# Designing an antibody Fv against a DUF992 protein

The target is a DUF992 domain-containing protein from Betaproteobacteria, possibly a single domain of it.

Target sequence: MTSTLGLSVNALLISVEDDEGGAAVIEIGGIEVTVMDCLGYGTSKQPYPKVGAVFEARFTCLFDDGTPTDWLTVFGGNPQQQQRLEPTGIWSYRAYGKLVSGSNPDDGLLADCGGPLIPLPIDVNGGENIGSFVAFNIMRLSVWRA

Starting Fv: VH: QVQLVQSGAEVKKPGSSVKVSCKASGGTFRFGPFSWVRQAPGQGLEWMGWIDPFDGKTNYAQKFQGRVIITADESSNTAYMELNSLKSEDTAVYYCAKGDEEDAAKYGYEYYYGLSIWGQGTMVTVSS VL: DIVLTQTPLSLPVSLGDQASISCRSSQSLLGSFGINALHWYLQKPGQSPKLLIYKASKRASGVPDRFSGSGSGTDFTLKISRVEAEDLGVYFCSQDTYSSPSTFGAGTKLELK

The predicted pose of the binder on its target:
């Protein structure tokens, strides 16, 4: 495990858009994922990765447009116990994941979505939910250099 | 550390407009919304609106809808708040504020986590 | 718009007292994954507001552990276990649910008796 909150995964940088606010395509475990490119931001001193290079990646999410999430549908939405991201837009997904522990249970849980580790803000009963399968929407998935 | 530096104080006449700038330093301009909050003398805080500089999406408080324009210029790392048709009750300190990118990266979420970075405020006085 | 009602509006204390400030929302502030989108700020005279508590109960960086937040949905509380002189000022609750404009409570002035 790498950090106290945002666990990183190794990702291959496949492509980036030239425009500000563009998309990047990364590969994790052989699966391509399109994300909002935040690789030049944050307090990491690591240089912007070259296309074709492997780098440590962290993710942030905008989960919804402010409509309250029905907590029960998150846990009930993955009866087939899938771990994947299903595209619903350029960097938007229906995510299917297995809850795993982060570095500190009080800081939330991660959803393992078949490679990408998606941080979830589940503060109450987080430990009781480890190993559960969930499904949820991601409106915007962003990538950072860890 | 991210810092927000605002333009200087202004004195305006009723019916005119004001445009306050907020320059970010420390590399956080593209991540997370810039919010504008004002405070009339002796009064509480009043949220005006925000802009997400990544895609230009804005959200305005209903009270200011039609009078406020919030913009962002990524080439200069500067957000702007323009308030039109000024009245004496618009006399206030105007703040820009945003969440710290380190907090967003730490918690994985772009919104809903409070305003930890504040500009120094810009006093706008509207008087005849 | 979501209305936040703070009580009391003025809270006179002696140093070392416990202080408690209430914030009640006109609508539930539960958002994605059970996040309460309610935050607490302290503003000292002549200063910009300072974030104390985010997501109802989490202390911002550098905030002493004598500050605690609690509550969910519509009813929230900020507590100070032992008031110090540096804690005096005006406390605001705030909400930032994405679907509605953000709002602030009217403020609670914490002041010496």
């Amino acid at each position: 495990m790498t950090s106290t909150l945002g666990l990183s995964v190794n990702a291959l940088l496949i492509s980036v858009e030239d425009d500000e606010g563009g998309a990047a395509v990364i590969e994790i475990g052989g699966i391509e994922v399109t994300v909002m490119d935040c690789l030049g931001y944050g307090t990491s001193k690591q240089p912007y990765p070259k296309v074709g290079a492997v780098f440590e990646a962290r993710f942030t999410c905008l989960f919804d447009d402010g409509t309250p999430t029905d907590w029960l549908t998150v846990f009930g939405g993955n009866p087939q116990q899938q771990q994947r991201l299903e595209p619903t837009g350029i960097w938007s997904y229906r995510a299917y994941g297995k809850l795993v522990s982060g570095s500190n249970p009080d800081d939330g849980l991660l959803a393992d979505c078949g490679g990408p580790l998606i941080p979830l803000p589940i503060d109450v009963n987080g430990g009781e939910n480890i190993g559960s399968f969930v499904a949820f929407n991601i409106m915007r998935l962003s990538v950072w250099r860890a | 550390q991210v810092q927000l530096v605002q333009s200087g104080a202004e004195v305006k006449k009723p019916g005119s407009s004001v445009k306050v700038s907020c320059k970010a330093s420390g590399g956080t301009f593209r991540f997370g919304p810039f919010s504008w909050v004002r405070q009339a003398p002796g009064q509480g805080l009043e949220w005006m609106g925000w802009i997400d500089p990544f895609d230009g999406k804005t959200n305005y408080a209903q009270k200011f809808q039609g009078r406020v324009i919030i913009t962002a210029d990524e080439s200069s790392n500067t957000a702007y708040m323009e308030l039109n048709s000024l009245k004496s009750e618009d006399t206030a300190v105007y703040y820009c504020a945003k969440g710290d990118e380190e907090d967003a990266a730490k918690y994985g979420y772009e919104y809903y986590y409070g305003l930890s970075i504040w500009g120094q405020g810009t006093m706008v006085t509207v008087s005849s | 718009d979501i209305v936040l009602t703070q009580t009391p509006l003025s809270l006179p204390v002696s140093l070392g007292d416990q202080a408690s400030i209430s914030c009640r929302s006109s609508q539930s502030l539960l958002g994605s994954f059970g996040i309460n989108a309610l935050h607490w700020y302290l503003q000292k005279p002549g200063q910009s507001p300072k974030l104390l508590i985010y997501k109802a109960s989490k202390r911002a960086s550098g905030v002493p552990d004598r500050f605690s937040g609690s509550g969910s949905g519509t009813d929230f509380t900020l507590k100070i276990s032992r008031v110090e002189a540096e804690d005096l000022g005006v406390y605001f609750c705030s909400q930032d649910t994405y679907s509605s404009p953000s709002t602030f409570g009217a403020g609670t002035k914490l002041e010496l008796k």

Numbering is sequential along each chain and follows no antibody scheme. The target's site includes the R58–F63 strand, an acidic loop around D65, nonpolar F63, L120, P121 and F136, and a surface bearing M36, Y41, R140 and W144. All structures and outcomes here are computed predictions, judged at the interface, rather than measurements.

1. Heavy-chain F54->Y + A105->V outperforms the starting design in silico and becomes the running best. In CDR-H2, Y54 keeps target M36 and trades G21 for W91. In CDR-H3, V105 retains a backbone hydrogen bond to target R58 and reaches W144. Added nonpolar packing may help, though neither substitution is tested alone.

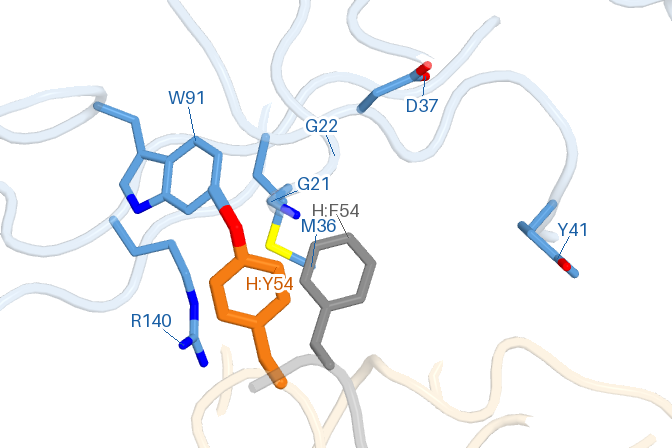
Heavy-chain F54->Y near target G21, M36 and W91, with the old side chain gray, the new orange and the target blue. In every panel, a dashed line is a polar contact in that particular model; the description keeps to bonds found in a majority of the models.

2. Heavy-chain R30->G + G108->S ranks far worse than the running best and is dropped. Glycine in CDR-H1 gives up packing against target G21. S108 keeps its backbone bond to target C61 and adds contact with T60 and P119. Despite new hydrogen bonds elsewhere, serine may crowd the strand, since heavy-chain E110 loses its packing there.

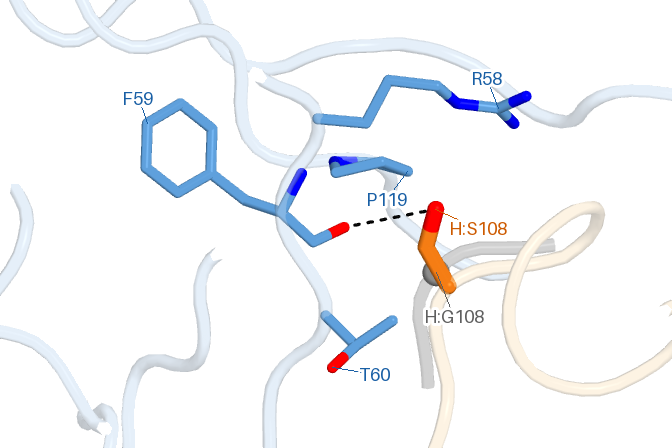
Heavy-chain G108->S beside target T60 and P119.

3. Heavy-chain T28->V + Y111->N is favored by the calculation and carried forward. Position 28 rests against target Y41 either way. N111 exchanges tyrosine's contact with target L62 for packing on F63 and a hydrogen bond to its backbone, while heavy-chain Y112 gains target D65 and P121. A short amide may seat CDR-H3 more snugly.

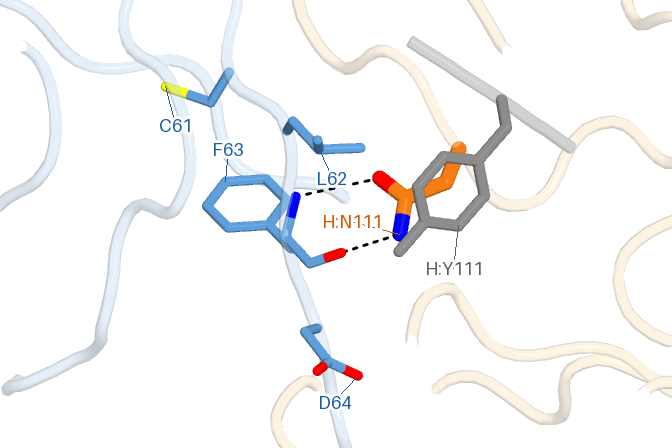
Heavy-chain Y111->N beside target L62 and F63.

4. Heavy-chain Y113->H + light-chain S32->M ranks higher, giving a new running best. Neither residue at 113 has a lasting target contact. In CDR-L1, M32 replaces hydrogen bonds to target D65 with nonpolar contact at V74. The gain could come from that exchange or from an indirect effect of H113.

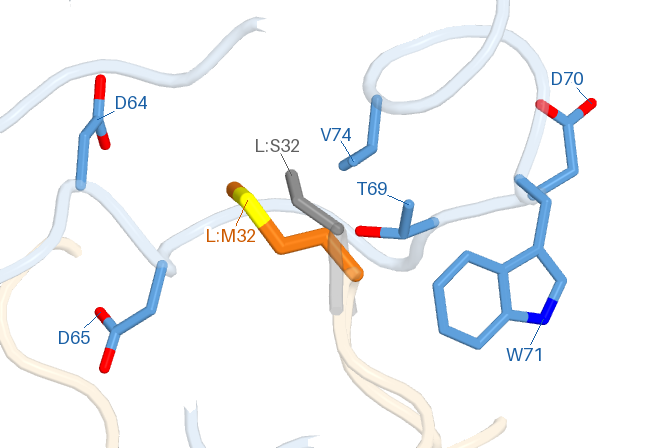
Light-chain S32->M near target D65 and V74.

5. Heavy-chain R30->I + F31->L + light-chain F33->A is strongly disfavored and discarded. Heavy-chain I30 trades target G21 for M36, and L31 keeps target W144. Light-chain F33 lies against target F63, L120, P121, I122 and F136, whereas alanine reaches only I122. The pose shifts, and heavy-chain N111 loses its hydrogen bonds. Uncovering this hydrophobic patch is a likely cost.

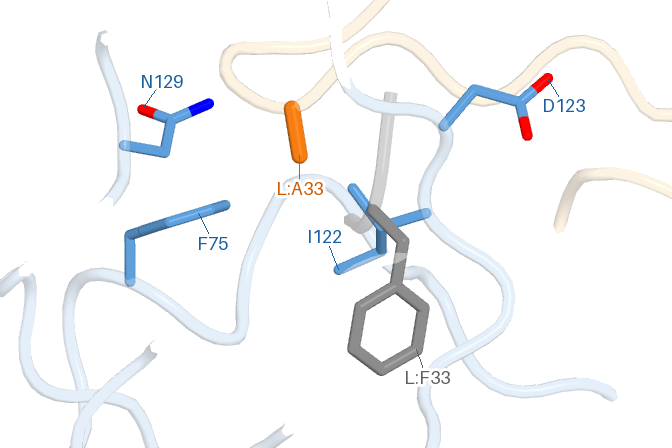
Light-chain F33->A near target F75 and I122, with the old binder laid onto the new pose.

6. Heavy-chain V28->F + Y112->G + light-chain M32->S ranks far lower, so the running best stands. F28 keeps target Y41 but loses W144, G112 gives up target D65 and P121, and S32 no longer packs against target V74. Glycine may also loosen CDR-H3, but these effects cannot be separated.

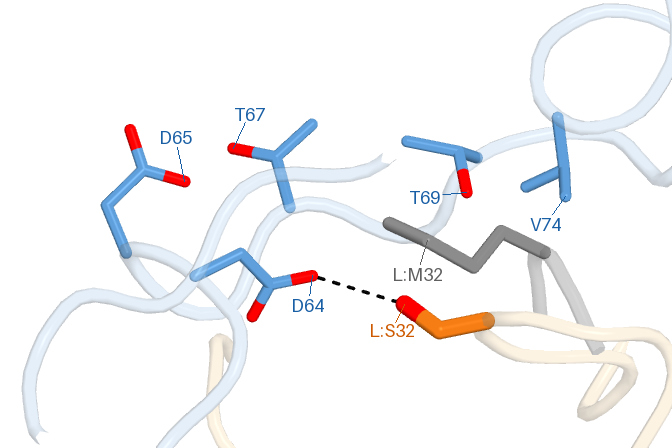
Light-chain M32->S near target D64, T69 and V74.

7. Heavy-chain V105->W + light-chain T97->H underperforms in silico and is set aside. W105 keeps the backbone bond to target R58 and the contact with W144, but leans on R58 instead of T60. In CDR-L3, H97 loses threonine's contact with target D65, as does heavy-chain Y112. Either larger ring may fit less well.

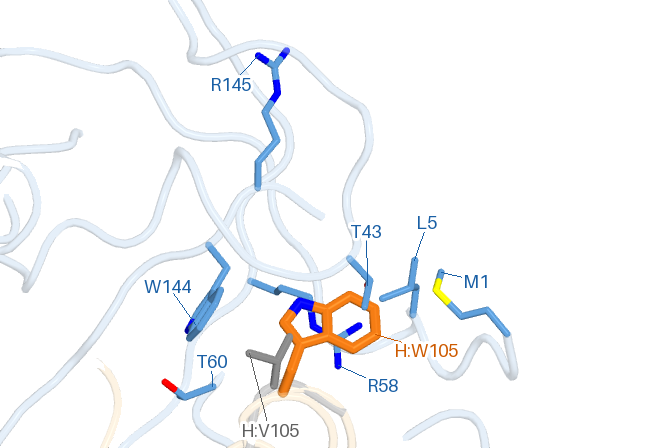
Heavy-chain V105->W among target R58, T60 and W144.

8. Light-chain G34->L + Y98->A ranks about level with the running best and is not adopted. Leucine adds packing against target W71 and F75, while A98 loses target L62 and a backbone bond to D65. The gains and losses may cancel.

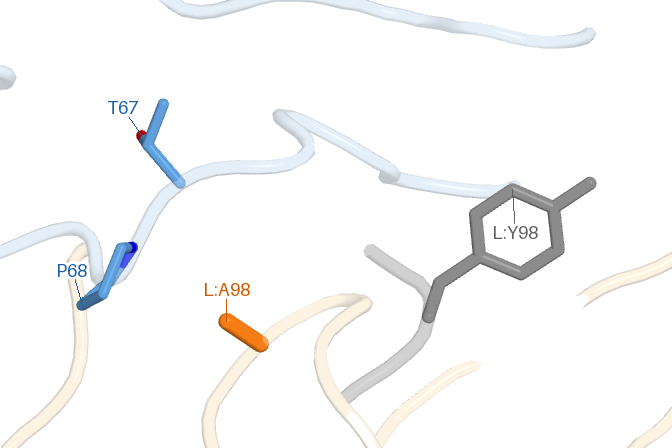
Light-chain Y98->A near target T67 and P68, with the old binder laid onto the new pose.

9. Heavy-chain G27->D + Y109->I is far inferior by the score and is dropped. G27 grazes target Y41, while D27 finds no stable partner. I109 keeps target F63 and P121 and adds L120, so the local contacts hardly explain the result. CDR-H1 may be disturbed: its V28 leaves target Y41, and its R30 leaves target G21.

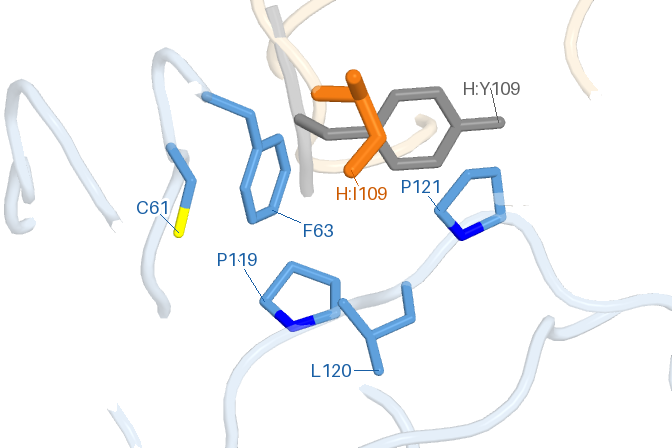
Heavy-chain Y109->I beside target F63, L120 and P121.

10. Heavy-chain N111->V + light-chain F33->M ranks worse, leaving the running best unchanged. Valine touches target L62, but its side chain cannot make asparagine's hydrogen bonds to F63 and D65. Methionine keeps target P121 and F136, exchanging F63, L120 and I122 for W71 and V74. A flexible chain may cover this patch less well than a flat ring.

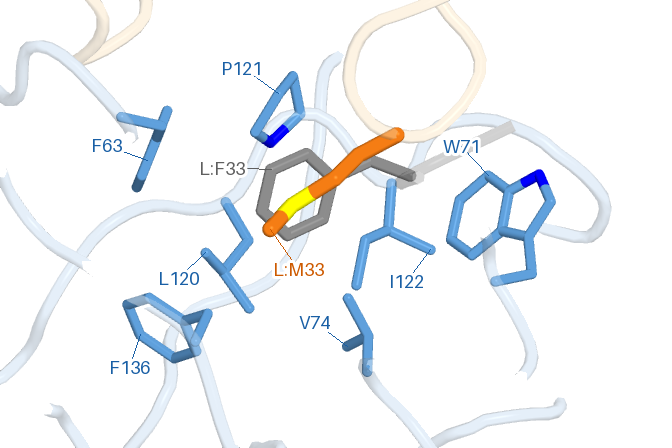
Light-chain F33->M among target F63, W71, P121 and F136.

11. Heavy-chain A104->Q + Y109->M + E110->Y underperforms by a wide margin in silico and is discarded. Position 104 still only brushes target T60, and M109 keeps target F63 and P121. Y110 replaces glutamate's salt bridge to target R140 with a hydrogen bond and loses the backbone pairing with C61. Those losses offer the likeliest explanation.

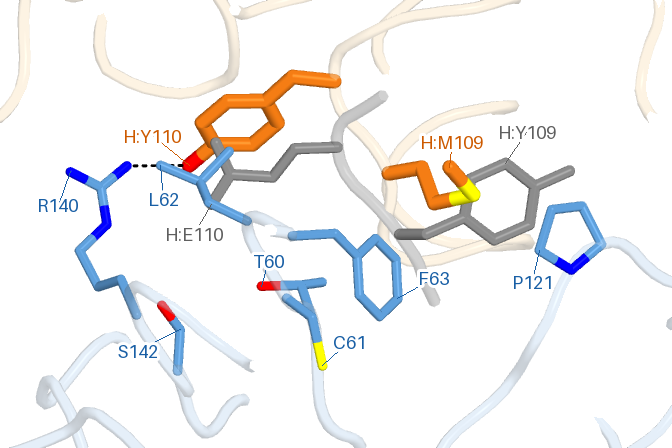
Heavy-chain Y109->M + E110->Y near target C61, F63 and R140.

12. Heavy-chain N111->V + Y112->R is heavily disfavored by the calculation and is not kept. V111 contacts target P121 but again forfeits the hydrogen bonds. R112 loses tyrosine's packing and scarcely reaches target D65, suggesting that an opposite charge nearby is a poor replacement for a seated ring.

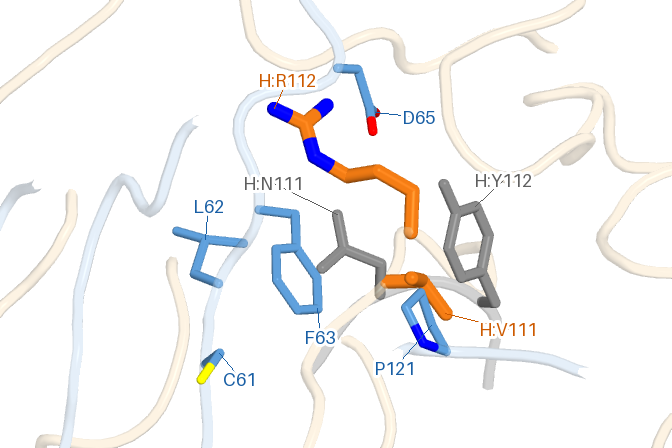
Heavy-chain N111->V + Y112->R near target F63, D65 and P121.

13. Heavy-chain A104->S + Y112->R + light-chain F33->I ranks far lower and is dropped. The calculation cannot place this variant reliably, so its contacts are unknown. A104 has little target contact to lose, and removing both aromatic rings from around target P121 seems the likelier cause.

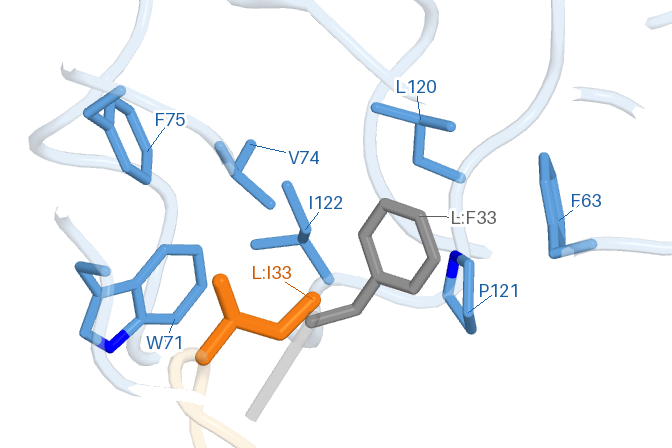
Light-chain F33->I near target F63, L120 and P121, with the variant laid onto the earlier design's pose.

14. Heavy-chain G26->M + light-chain Q27->Y roughly ties with the running best, which stays in place. The original residues only skim target Y41 and P68, respectively, and neither replacement holds a contact. Extra bulk at these edges appears to offer little.

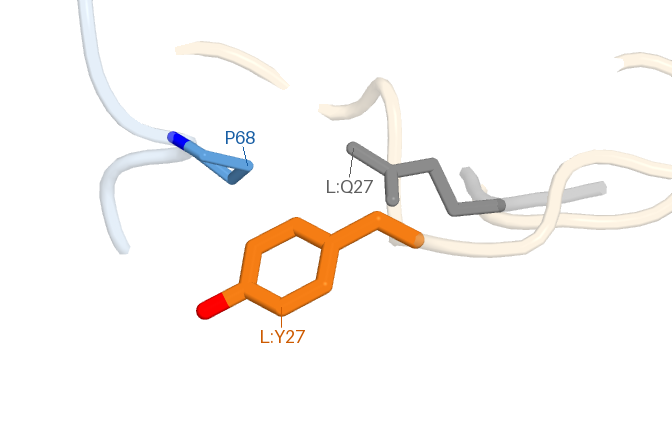
Light-chain Q27->Y near target P68.

15. Heavy-chain D52->Q + Y107->H + light-chain M32->S is superior by the score and is kept. Q52 loses a salt bridge to target R140, position 107 remains at the fringe of target P119, and S32 gives up firm packing on target V74. Elsewhere, heavy-chain R30 gains target M36, and heavy-chain V105 adds packing on target R58. The loops may settle better, but the contacts do not clearly explain the gain.

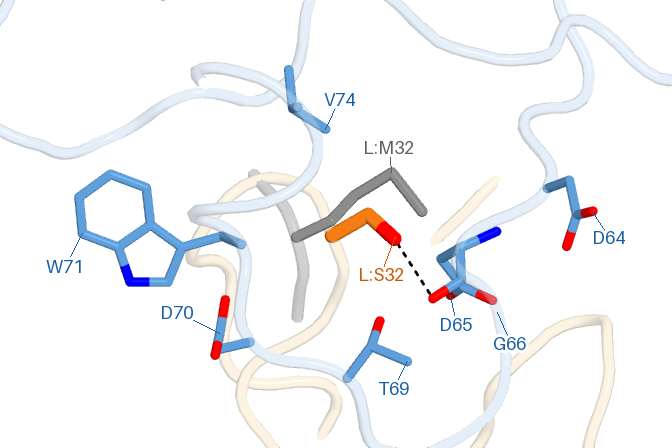
Light-chain M32->S near target D64, T69, W71 and V74.

Variant 15 is the overall best, ranking far above the start with a confidently predicted interface. It carries heavy-chain T28->V + D52->Q + F54->Y + A105->V + Y107->H + Y111->N + Y113->H, and its light chain is back to the starting sequence.

Final Fv: VH: QVQLVQSGAEVKKPGSSVKVSCKASGGVFRFGPFSWVRQAPGQGLEWMGWIQPYDGKTNYAQKFQGRVIITADESSNTAYMELNSLKSEDTAVYYCAKGDEEDAVKHGYENYHGLSIWGQGTMVTVSS VL: DIVLTQTPLSLPVSLGDQASISCRSSQSLLGSFGINALHWYLQKPGQSPKLLIYKASKRASGVPDRFSGSGSGTDFTLKISRVEAEDLGVYFCSQDTYSSPSTFGAGTKLELK

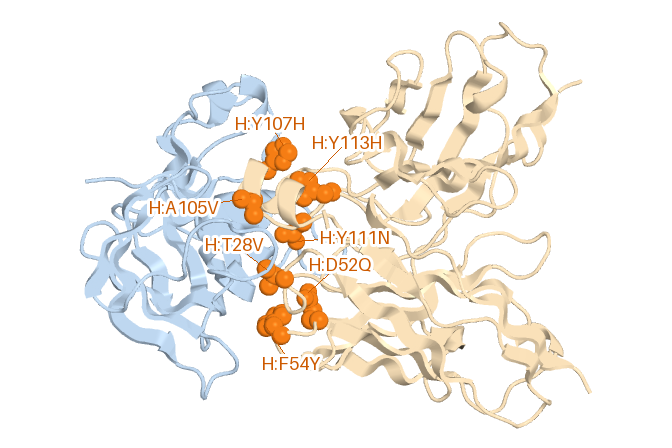
The final complex, with the target pale blue, the binder pale orange and side chains that differ from the start as orange spheres.

The predictions favor a CDR-H3 that follows the target's strand, with backbone bonds from heavy-chain V105 and K106 to target R58, and from heavy-chain G108 and E110 to target C61. Along that heavy-chain loop, they favor a modest nonpolar side chain at 105, glycine at 108, an acid at 110 facing target R140, and a short amide at 111.

They also favor aromatic rings at light-chain F33 and heavy-chain Y109 and Y112 around target P121. Heavy-chain V28, R30, F31 and Y54 supply packing across target M36, Y41 and W144. Light-chain position 32 appears more forgiving, since both serine and methionine occur in improved variants.

Because substitutions always come in groups, each preference is an inference. Taken together, the predictions argue against removing the central rings, enlarging residues that hug the strand, or replacing heavy-chain E110 or N111 with more hydrophobic side chains.